# Shaping an Antibody Fv Against an Acylphosphatase

A phenylalanine on a helix is the landmark of this site on an *Actinomyces* acylphosphatase. Arginines and an aspartate share its helix, and nearby runs a C-terminal loop rich in glycine, leucine and glutamate.

Target sequence: MAGPHDKRAVDVRVHGDVQGVGYRFGALRKADELDLAGWVRNESDGDVTAHLEGLGHRVESMLDWMRTGTKWSNVSRVDVEDVDVQGLEGFELG

Starting antibody Fv: VH: EVKLLESGPGLVQPSQTLSLTCTVSGFSLSKHAVSWVRQPPGKGLEWIAAIYPDGRTKYNSALKSRLSINRDTSKSQVFLKMNSLQTEDTAIYFCTRGFVPGKKPYWGPGTMVTVSS VL: DIQMTQSPPSLSASLGDKVTITCQASQDIIIALAWYQQKPGKAPRQLIRYASQLQLGTPSRFSGSGSGRDFSFSISNVASEDIASYYCLQGYDGRTFGAGTKLEIK

Computed backbone of the complex, before any changes:
């Protein structure tokens, strides 16, 4: 079960028409709103990847947003893998 | 208290390789990205490179062929290497934490590098 | 890479004036833009993030606006402590500073 801080971390891969449509910046704004740490990146294959960590319910809210994205994006699939909390501070566009 | 401190050779000759070190304290390199920014005397700021918490790097594309950024997280040090120096590379070199929205940026005081024969 | 065209390169203002500096991005960067102040001999200080959000400690006479490709930064009621160079920075993809604007008080 969750440790004394109830933190969760996930690695995420987002498939679809998700580059060049403000998706990473939208993710940054949402993660900042939810006080999540991590990063979000464009990959050379057209996918977006991310690492999210923070309070479990906020991570779920972020994942819900990532399944929809911006009005300009077309998200076809979001793959999620639970991973160990790294203790990151802040959210990077990177 | 977050601090960054640059160190380097001061004076170097053209065609030589620049090696700069940023020593950080008050935070972990495994948790924060660090960037290098330079400023030629009397001129504007130029972002050079960054290294991220997971070790990925990003470079200014105009300089990328001459740059390498690395770190030793256990020693709290970030290193910048720039090959094939020219007089145009004369600048104050800063390391900084905080090109992340929502975070307070922190800057070192900078170190002057003069490229002159 | 994303290019940032900043103008004007220099400004001369009287105390109490309103001044405006612009930056234009070579592509749509939404609001991924910050404004920095640099006083002579000092490291830069971020005044504004996300095009319009004041950093803690930034006086309210500073403002920023814009989205997409066109951004503005203004100082109302210019004061002597505002003598500095000002830079925009895009953070959408990579990092690119504008060429800077030097503000002098006459």

Numbering is sequential along each chain, with antibody residues marked heavy or light. Structures and outcomes alike are computed, so every verdict comes from prediction rather than experiment.

At the start, the light chain surrounds that phenylalanine, target F25, while the heavy chain follows the loop from target G87 to G94 and reaches R41 on a strand. Each variant is built on the current lead and compared with it.

## 1. Heavy H32Y/light I31T

This pair is predicted to improve binding and becomes the current lead. In CDR-H1, heavy Y32 keeps the histidine's hydrogen bond and contact with target E89. In CDR-L1, light I31 lay against target F25 and R29, whereas the threonine hydrogen-bonds to R29. Light Y50 also gains contact with that arginine. A hydroxyl plausibly suits this charged neighbour, though neither substitution is tested alone.

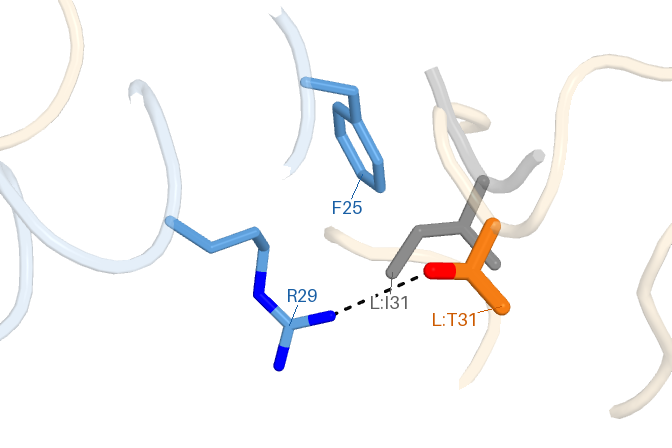
Light I31T beside target F25 and R29, with the old side chain gray, the new one orange and target residues blue. Only one of the repeated predictions is pictured each time, with dashes for its possible hydrogen bonds; the discussion ignores those that don't recur across predictions.

## 2. Heavy S30Y/light Y50H

Computed binding goes down sharply. Heavy S30 only grazes target L88, but light Y50, in CDR-L2, rests against target F25 and R29 and hydrogen-bonds to D32. A shorter histidine may be unable to span all these partners. The variant has no reliable modelled pose, so its new contacts are unknown.

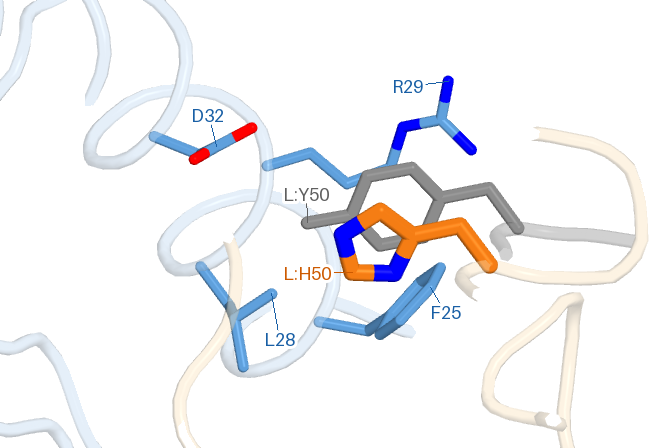
Light Y50H with target F25, L28, R29 and D32.

## 3. Heavy Y32M/D54S

These substitutions are predicted to be tolerated, with no real gain, so the lead stays. Heavy M32 touches target E89 without the tyrosine's hydrogen bond, and heavy K31 gains a backbone hydrogen bond to that glutamate. In CDR-H2, heavy S54 gives up the salt bridge to target R41, and the bridge from light D93 to target R24 also disappears. The lost interactions seem dispensable here, or else are offset by the new backbone bond.

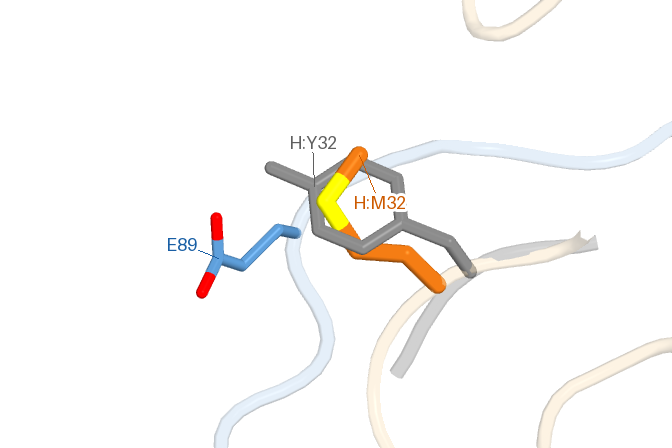
Heavy Y32M beside target E89.

## 4. Heavy Y32D/light R49N

The combination is expected to reduce affinity greatly. No dependable complex emerges, but the lead suggests an electrostatic reading. Heavy Y32D puts a negative charge where tyrosine hydrogen-bonds to target E89, inviting repulsion. Light R49N removes a framework arginine that forms a salt bridge with target D32. Either could be responsible.

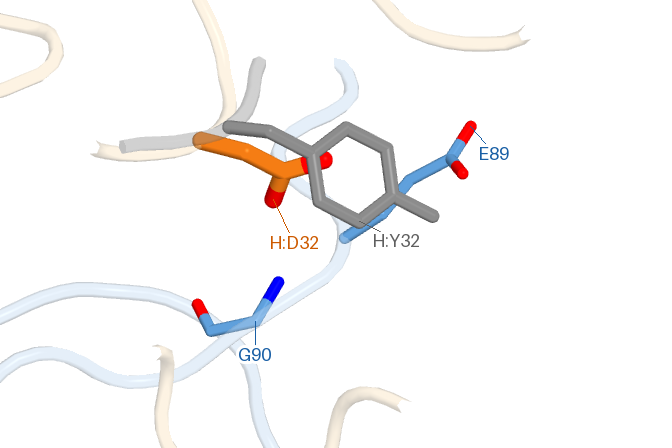
Heavy Y32D, laid onto the lead's pose, with target E89 and G90.

## 5. Heavy D54S/light Y50D

This variant is predicted to be very damaging, and its placement is uncertain. Heavy D54S, which removes the bridge to target R41, was tolerated in variant 3, so suspicion falls on light Y50D. Aspartate offers no ring to target F25 and R29, and it would bring like charge toward target D32, the tyrosine's hydrogen-bond partner.

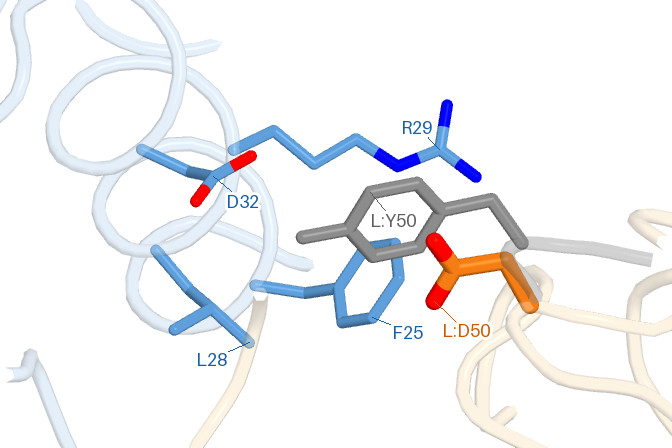
Light Y50D among target F25, L28, R29 and D32.

## 6. Heavy R56S/F99E

Predicted binding falls steeply, leaving no trustworthy pose. Heavy R56, in CDR-H2, bridges to target E43 and leans on R41 despite their like charges; serine would probably reach neither. Heavy F99, in CDR-H3, just brushes target E92, so a glutamate there risks repulsion. The pairing cannot separate these costs.

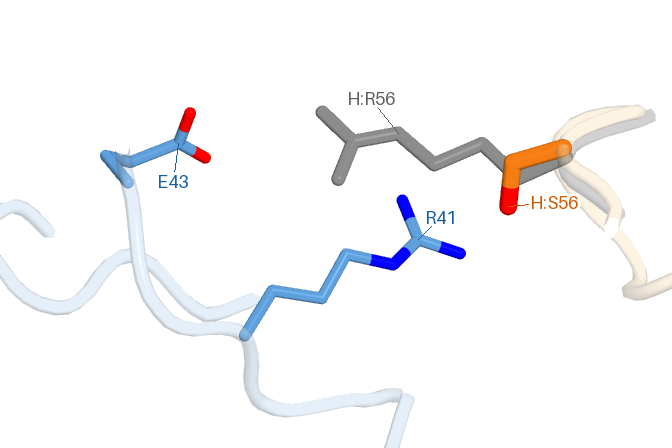
Heavy R56S, superimposed on the lead's pose, near target R41 and E43.

## 7. Light A32M/Y50Q

Together these are predicted to impair binding severely, and the Fv cannot be placed with confidence. Both original residues touch target F25. Methionine may crowd the space that light A32 fills, while glutamine at light 50 keeps hydrogen-bonding capacity but lacks a flat aromatic face.

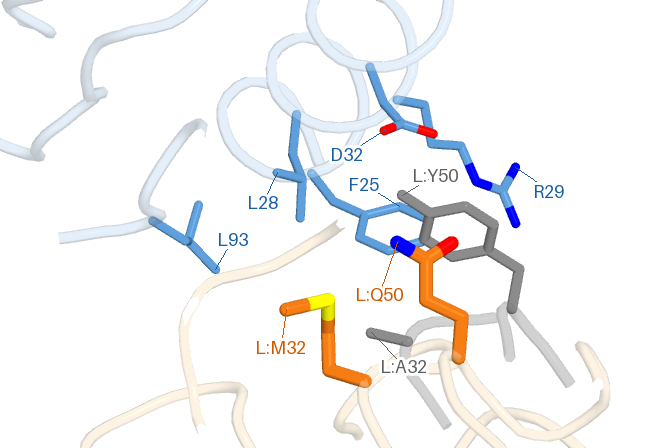
Light Y50Q/A32M with target F25, L28, R29, D32 and L93.

## 8. Heavy V100S/light Y92R

The pair is predicted to be highly harmful, with no convincing complex. Heavy V100 has only marginal contact with target G90 and E92. Light Y92, in CDR-L3, lies against target F25, making it the likelier loss. Arginine would replace its ring with a positive charge near a helix already carrying target R24 and R29.

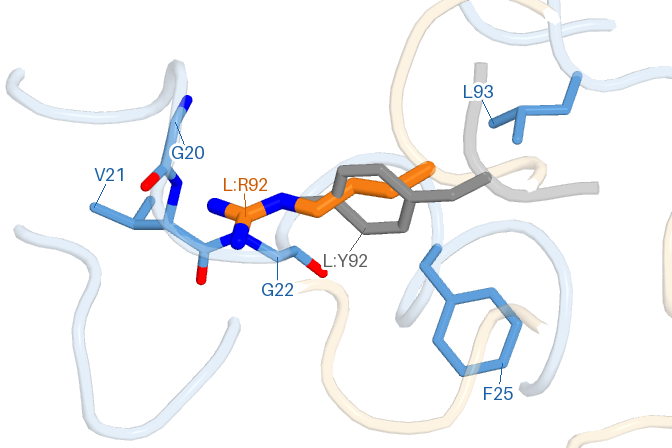
Light Y92R near target G20, V21, G22, F25 and L93.

## 9. Heavy K31L/light D93W

A large drop in affinity is expected, and the binding mode is unresolved. Heavy K31 lies along target G87 and E89, where leucine would remove a charge that complements the glutamate. Light D93W ends the salt bridge to target R24. Variant 3 lost that bridge without a net penalty, so tryptophan's bulk or the missing lysine may matter more.

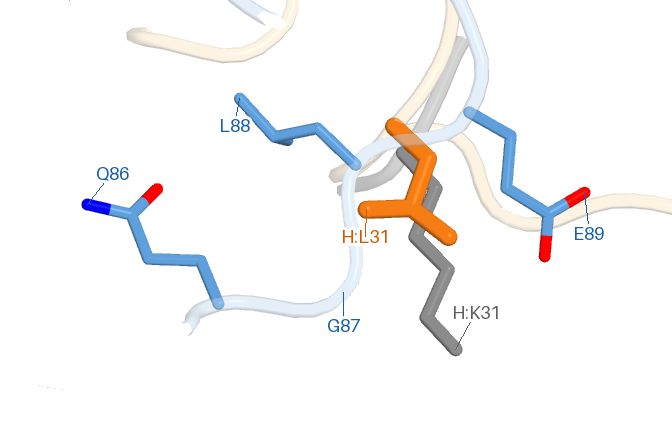
Heavy K31L, placed on the lead's pose, beside target Q86, G87, L88 and E89.

## 10. Heavy Y32K/A33R

Computed binding goes down heavily. Positive charges look attractive here, since heavy Y32 contacts target E89 and heavy A33 contacts target E92, yet no credible pose results. One interpretation is that the alanine sits too close to the loop to make room for arginine. Lysine may also be a poor substitute for the neutral side chains accepted at heavy 32.

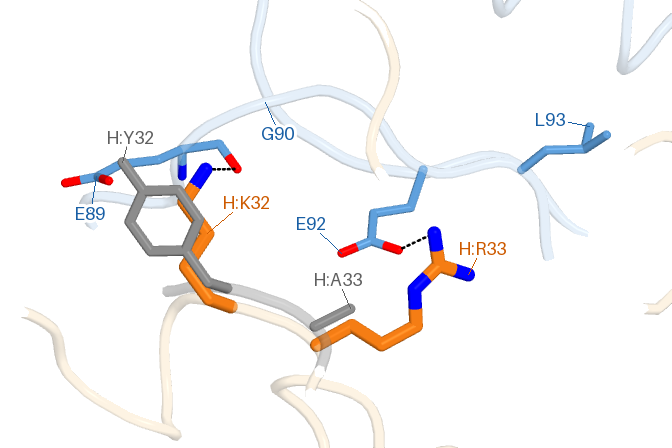
Heavy Y32K/A33R facing target E89, G90, E92 and L93.

## 11. Heavy F99N/P101L

These CDR-H3 substitutions are predicted to be advantageous, and the variant becomes the current lead. Where phenylalanine merely skimmed target E92, heavy N99 hydrogen-bonds to the backbone of target F91. Heavy P101 touched target L28 and F91; leucine keeps L28 and reaches F25 instead. Heavy K103 loses its contact with target E89. An amide for exposed backbone and a hydrocarbon for the helix's nonpolar patch are both sensible matches, and either may supply the gain.

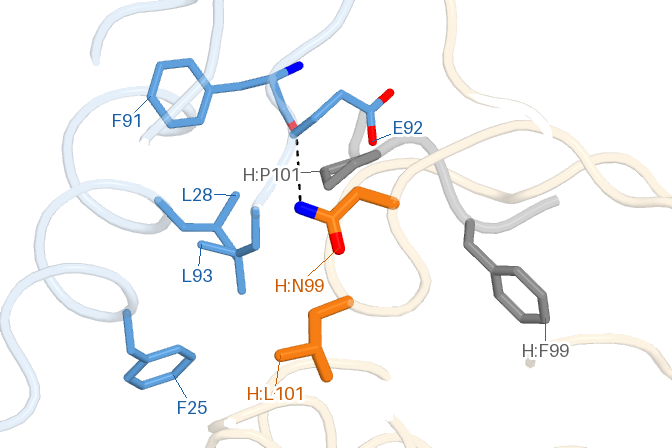
Heavy P101L/F99N with target F25, L28, F91, E92 and L93, the old binder laid onto the new pose.

## 12. Heavy K31N/light A32Y

This variant is expected to reduce affinity drastically and has no well-defined pose. Asparagine shortens and neutralizes heavy K31, which now runs along target G87, L88 and E89. Light A32Y enlarges a residue directly against target F25. As with methionine in variant 7, crowding is plausible, although both enlargements come with a second substitution.

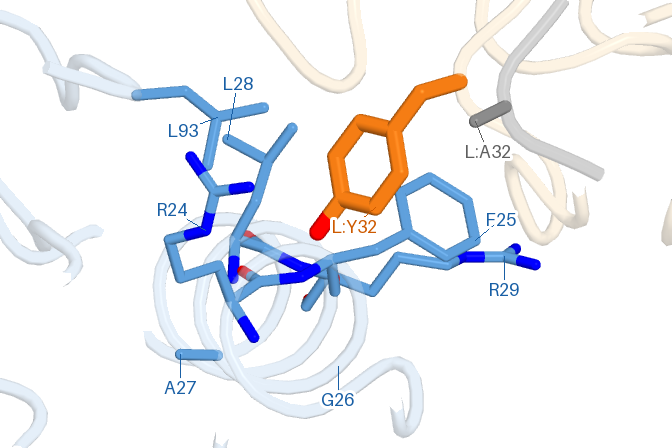
Light A32Y, overlaid on the lead's pose, against target R24 through R29 and L93.

## 13. Heavy R56Q/G98K

The substitutions are predicted to impair binding. Heavy Q56 stays against target R41 and replaces like-charge proximity with a hydrogen bond, but the salt bridge to target E43 is gone. Heavy K98 remains as peripheral to target E92 as the glycine was, while light T31 gains contact with target F25. The contacts do not clearly explain the decline; losing glycine might disturb CDR-H3.

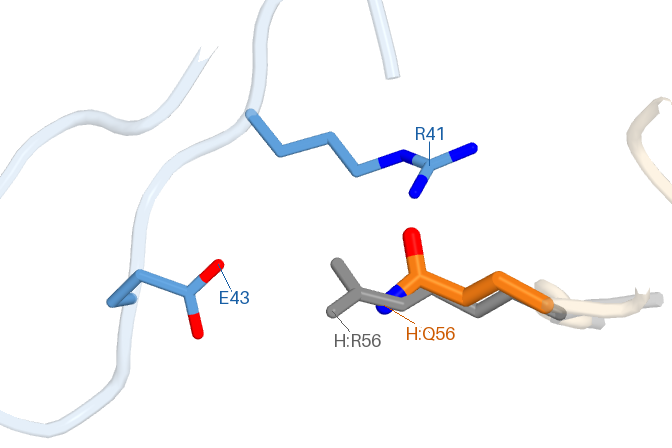
Heavy R56Q with target R41 and E43.

## 14. Heavy R56F/light R95P

Computed binding goes up, and this variant takes over as the current lead. Heavy F56 lies against target R41 and G94. An aromatic face can pair favourably with arginine, which may outweigh the lost bridge to target E43 in a way that serine and glutamine cannot.

In CDR-L3, light P95 surrenders the arginine's hydrogen bond to the backbone of target L93 and has no lasting contact. Meanwhile, the heavy A33 backbone gains a hydrogen bond to target E92, and heavy K58 gains one to the backbone of target G94. Either substitution could underlie this closer fit.

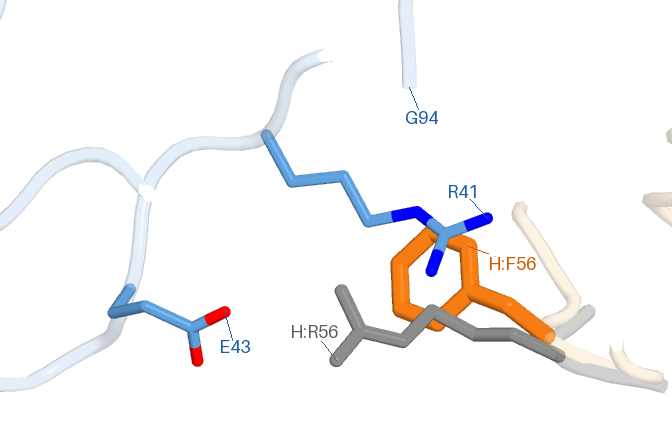
Heavy R56F with target R41, E43 and G94.

## 15. Heavy D54N/N99H

This pair is predicted to be harmful. Heavy N54 loses the salt bridge to target R41 and only grazes W39. Heavy H99 keeps its backbone hydrogen bond to target E92 and touches E92 and L93, but lacks the asparagine's bond to the F91 backbone. Since heavy D54 was replaceable in variant 3, albeit in an earlier lead, position 99 is the likelier cause.

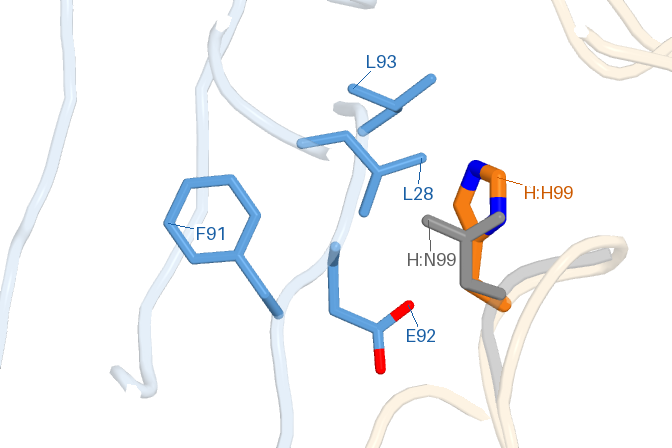
Heavy N99H among target L28, F91, E92 and L93.

## 16. Heavy K31Y/N99F

Computed binding goes down, so the lead is retained. Heavy Y31 still covers target G87, L88 and E89 but cannot keep the salt bridge that lysine now makes to E89. Restoring phenylalanine at heavy 99 removes the hydrogen bonds to target F91 and E92. A new bridge from heavy K103 to target D35 apparently does not compensate.

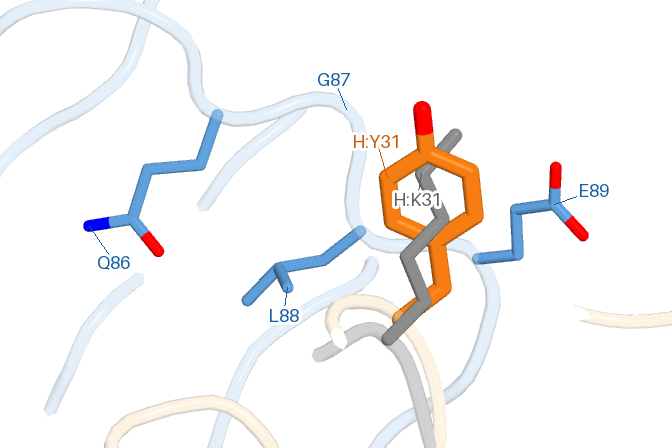
Heavy K31Y along target Q86, G87, L88 and E89.

## What the predictions favor

The best design is variant 14, carrying heavy H32Y/R56F/F99N/P101L and light I31T/R95P. Its modelled interface is confident, and its predicted binding is far better than at the start.

Final Fv: VH: EVKLLESGPGLVQPSQTLSLTCTVSGFSLSKYAVSWVRQPPGKGLEWIAAIYPDGFTKYNSALKSRLSINRDTSKSQVFLKMNSLQTEDTAIYFCTRGNVLGKKPYWGPGTMVTVSS VL: DIQMTQSPPSLSASLGDKVTITCQASQDIITALAWYQQKPGKAPRQLIRYASQLQLGTPSRFSGSGSGRDFSFSISNVASEDIASYYCLQGYDGPTFGAGTKLEIK

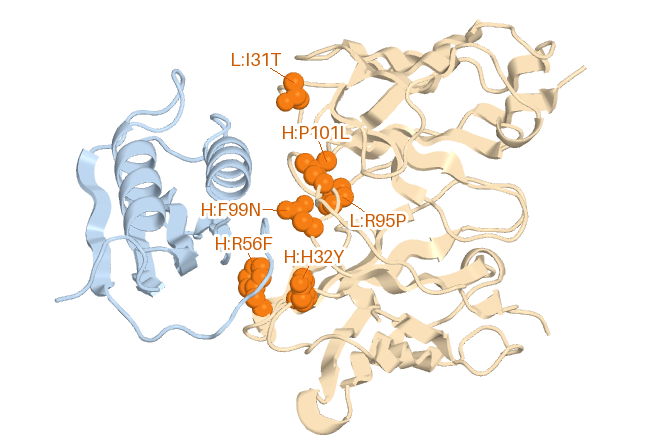
The final complex, with the target pale blue, the binder pale orange and side chains that differ from the start as orange spheres.

Because substitutions came in pairs, preferences at single positions remain inferences. Around target F25, the predictions favor a snug enclosure: tyrosines at light 50 and 92, a small alanine at light 32, and leucine at heavy 101 reaching L28 as well. The helix's charged residues take polar partners, with light T31 meeting target R29, and light R49, light Y50 and heavy K103 meeting target D32.

The target's C-terminal loop favors hydrogen bonding, notably from asparagine at heavy 99 to the F91 backbone, with heavy Y52 and K58 engaging the backbone farther along. Lysine at heavy 31 and a sizeable neutral residue at heavy 32 suit target E89. Target R41 appears to favor an aromatic ring at heavy 56, while its salt bridge to heavy D54 seems less essential.

The predictions argue against removing the tyrosines around target F25, enlarging light A32 or heavy A33, and placing acids beside target D32, E89 or E92. Opposite charge alone is no guarantee, because the side chain must also fit.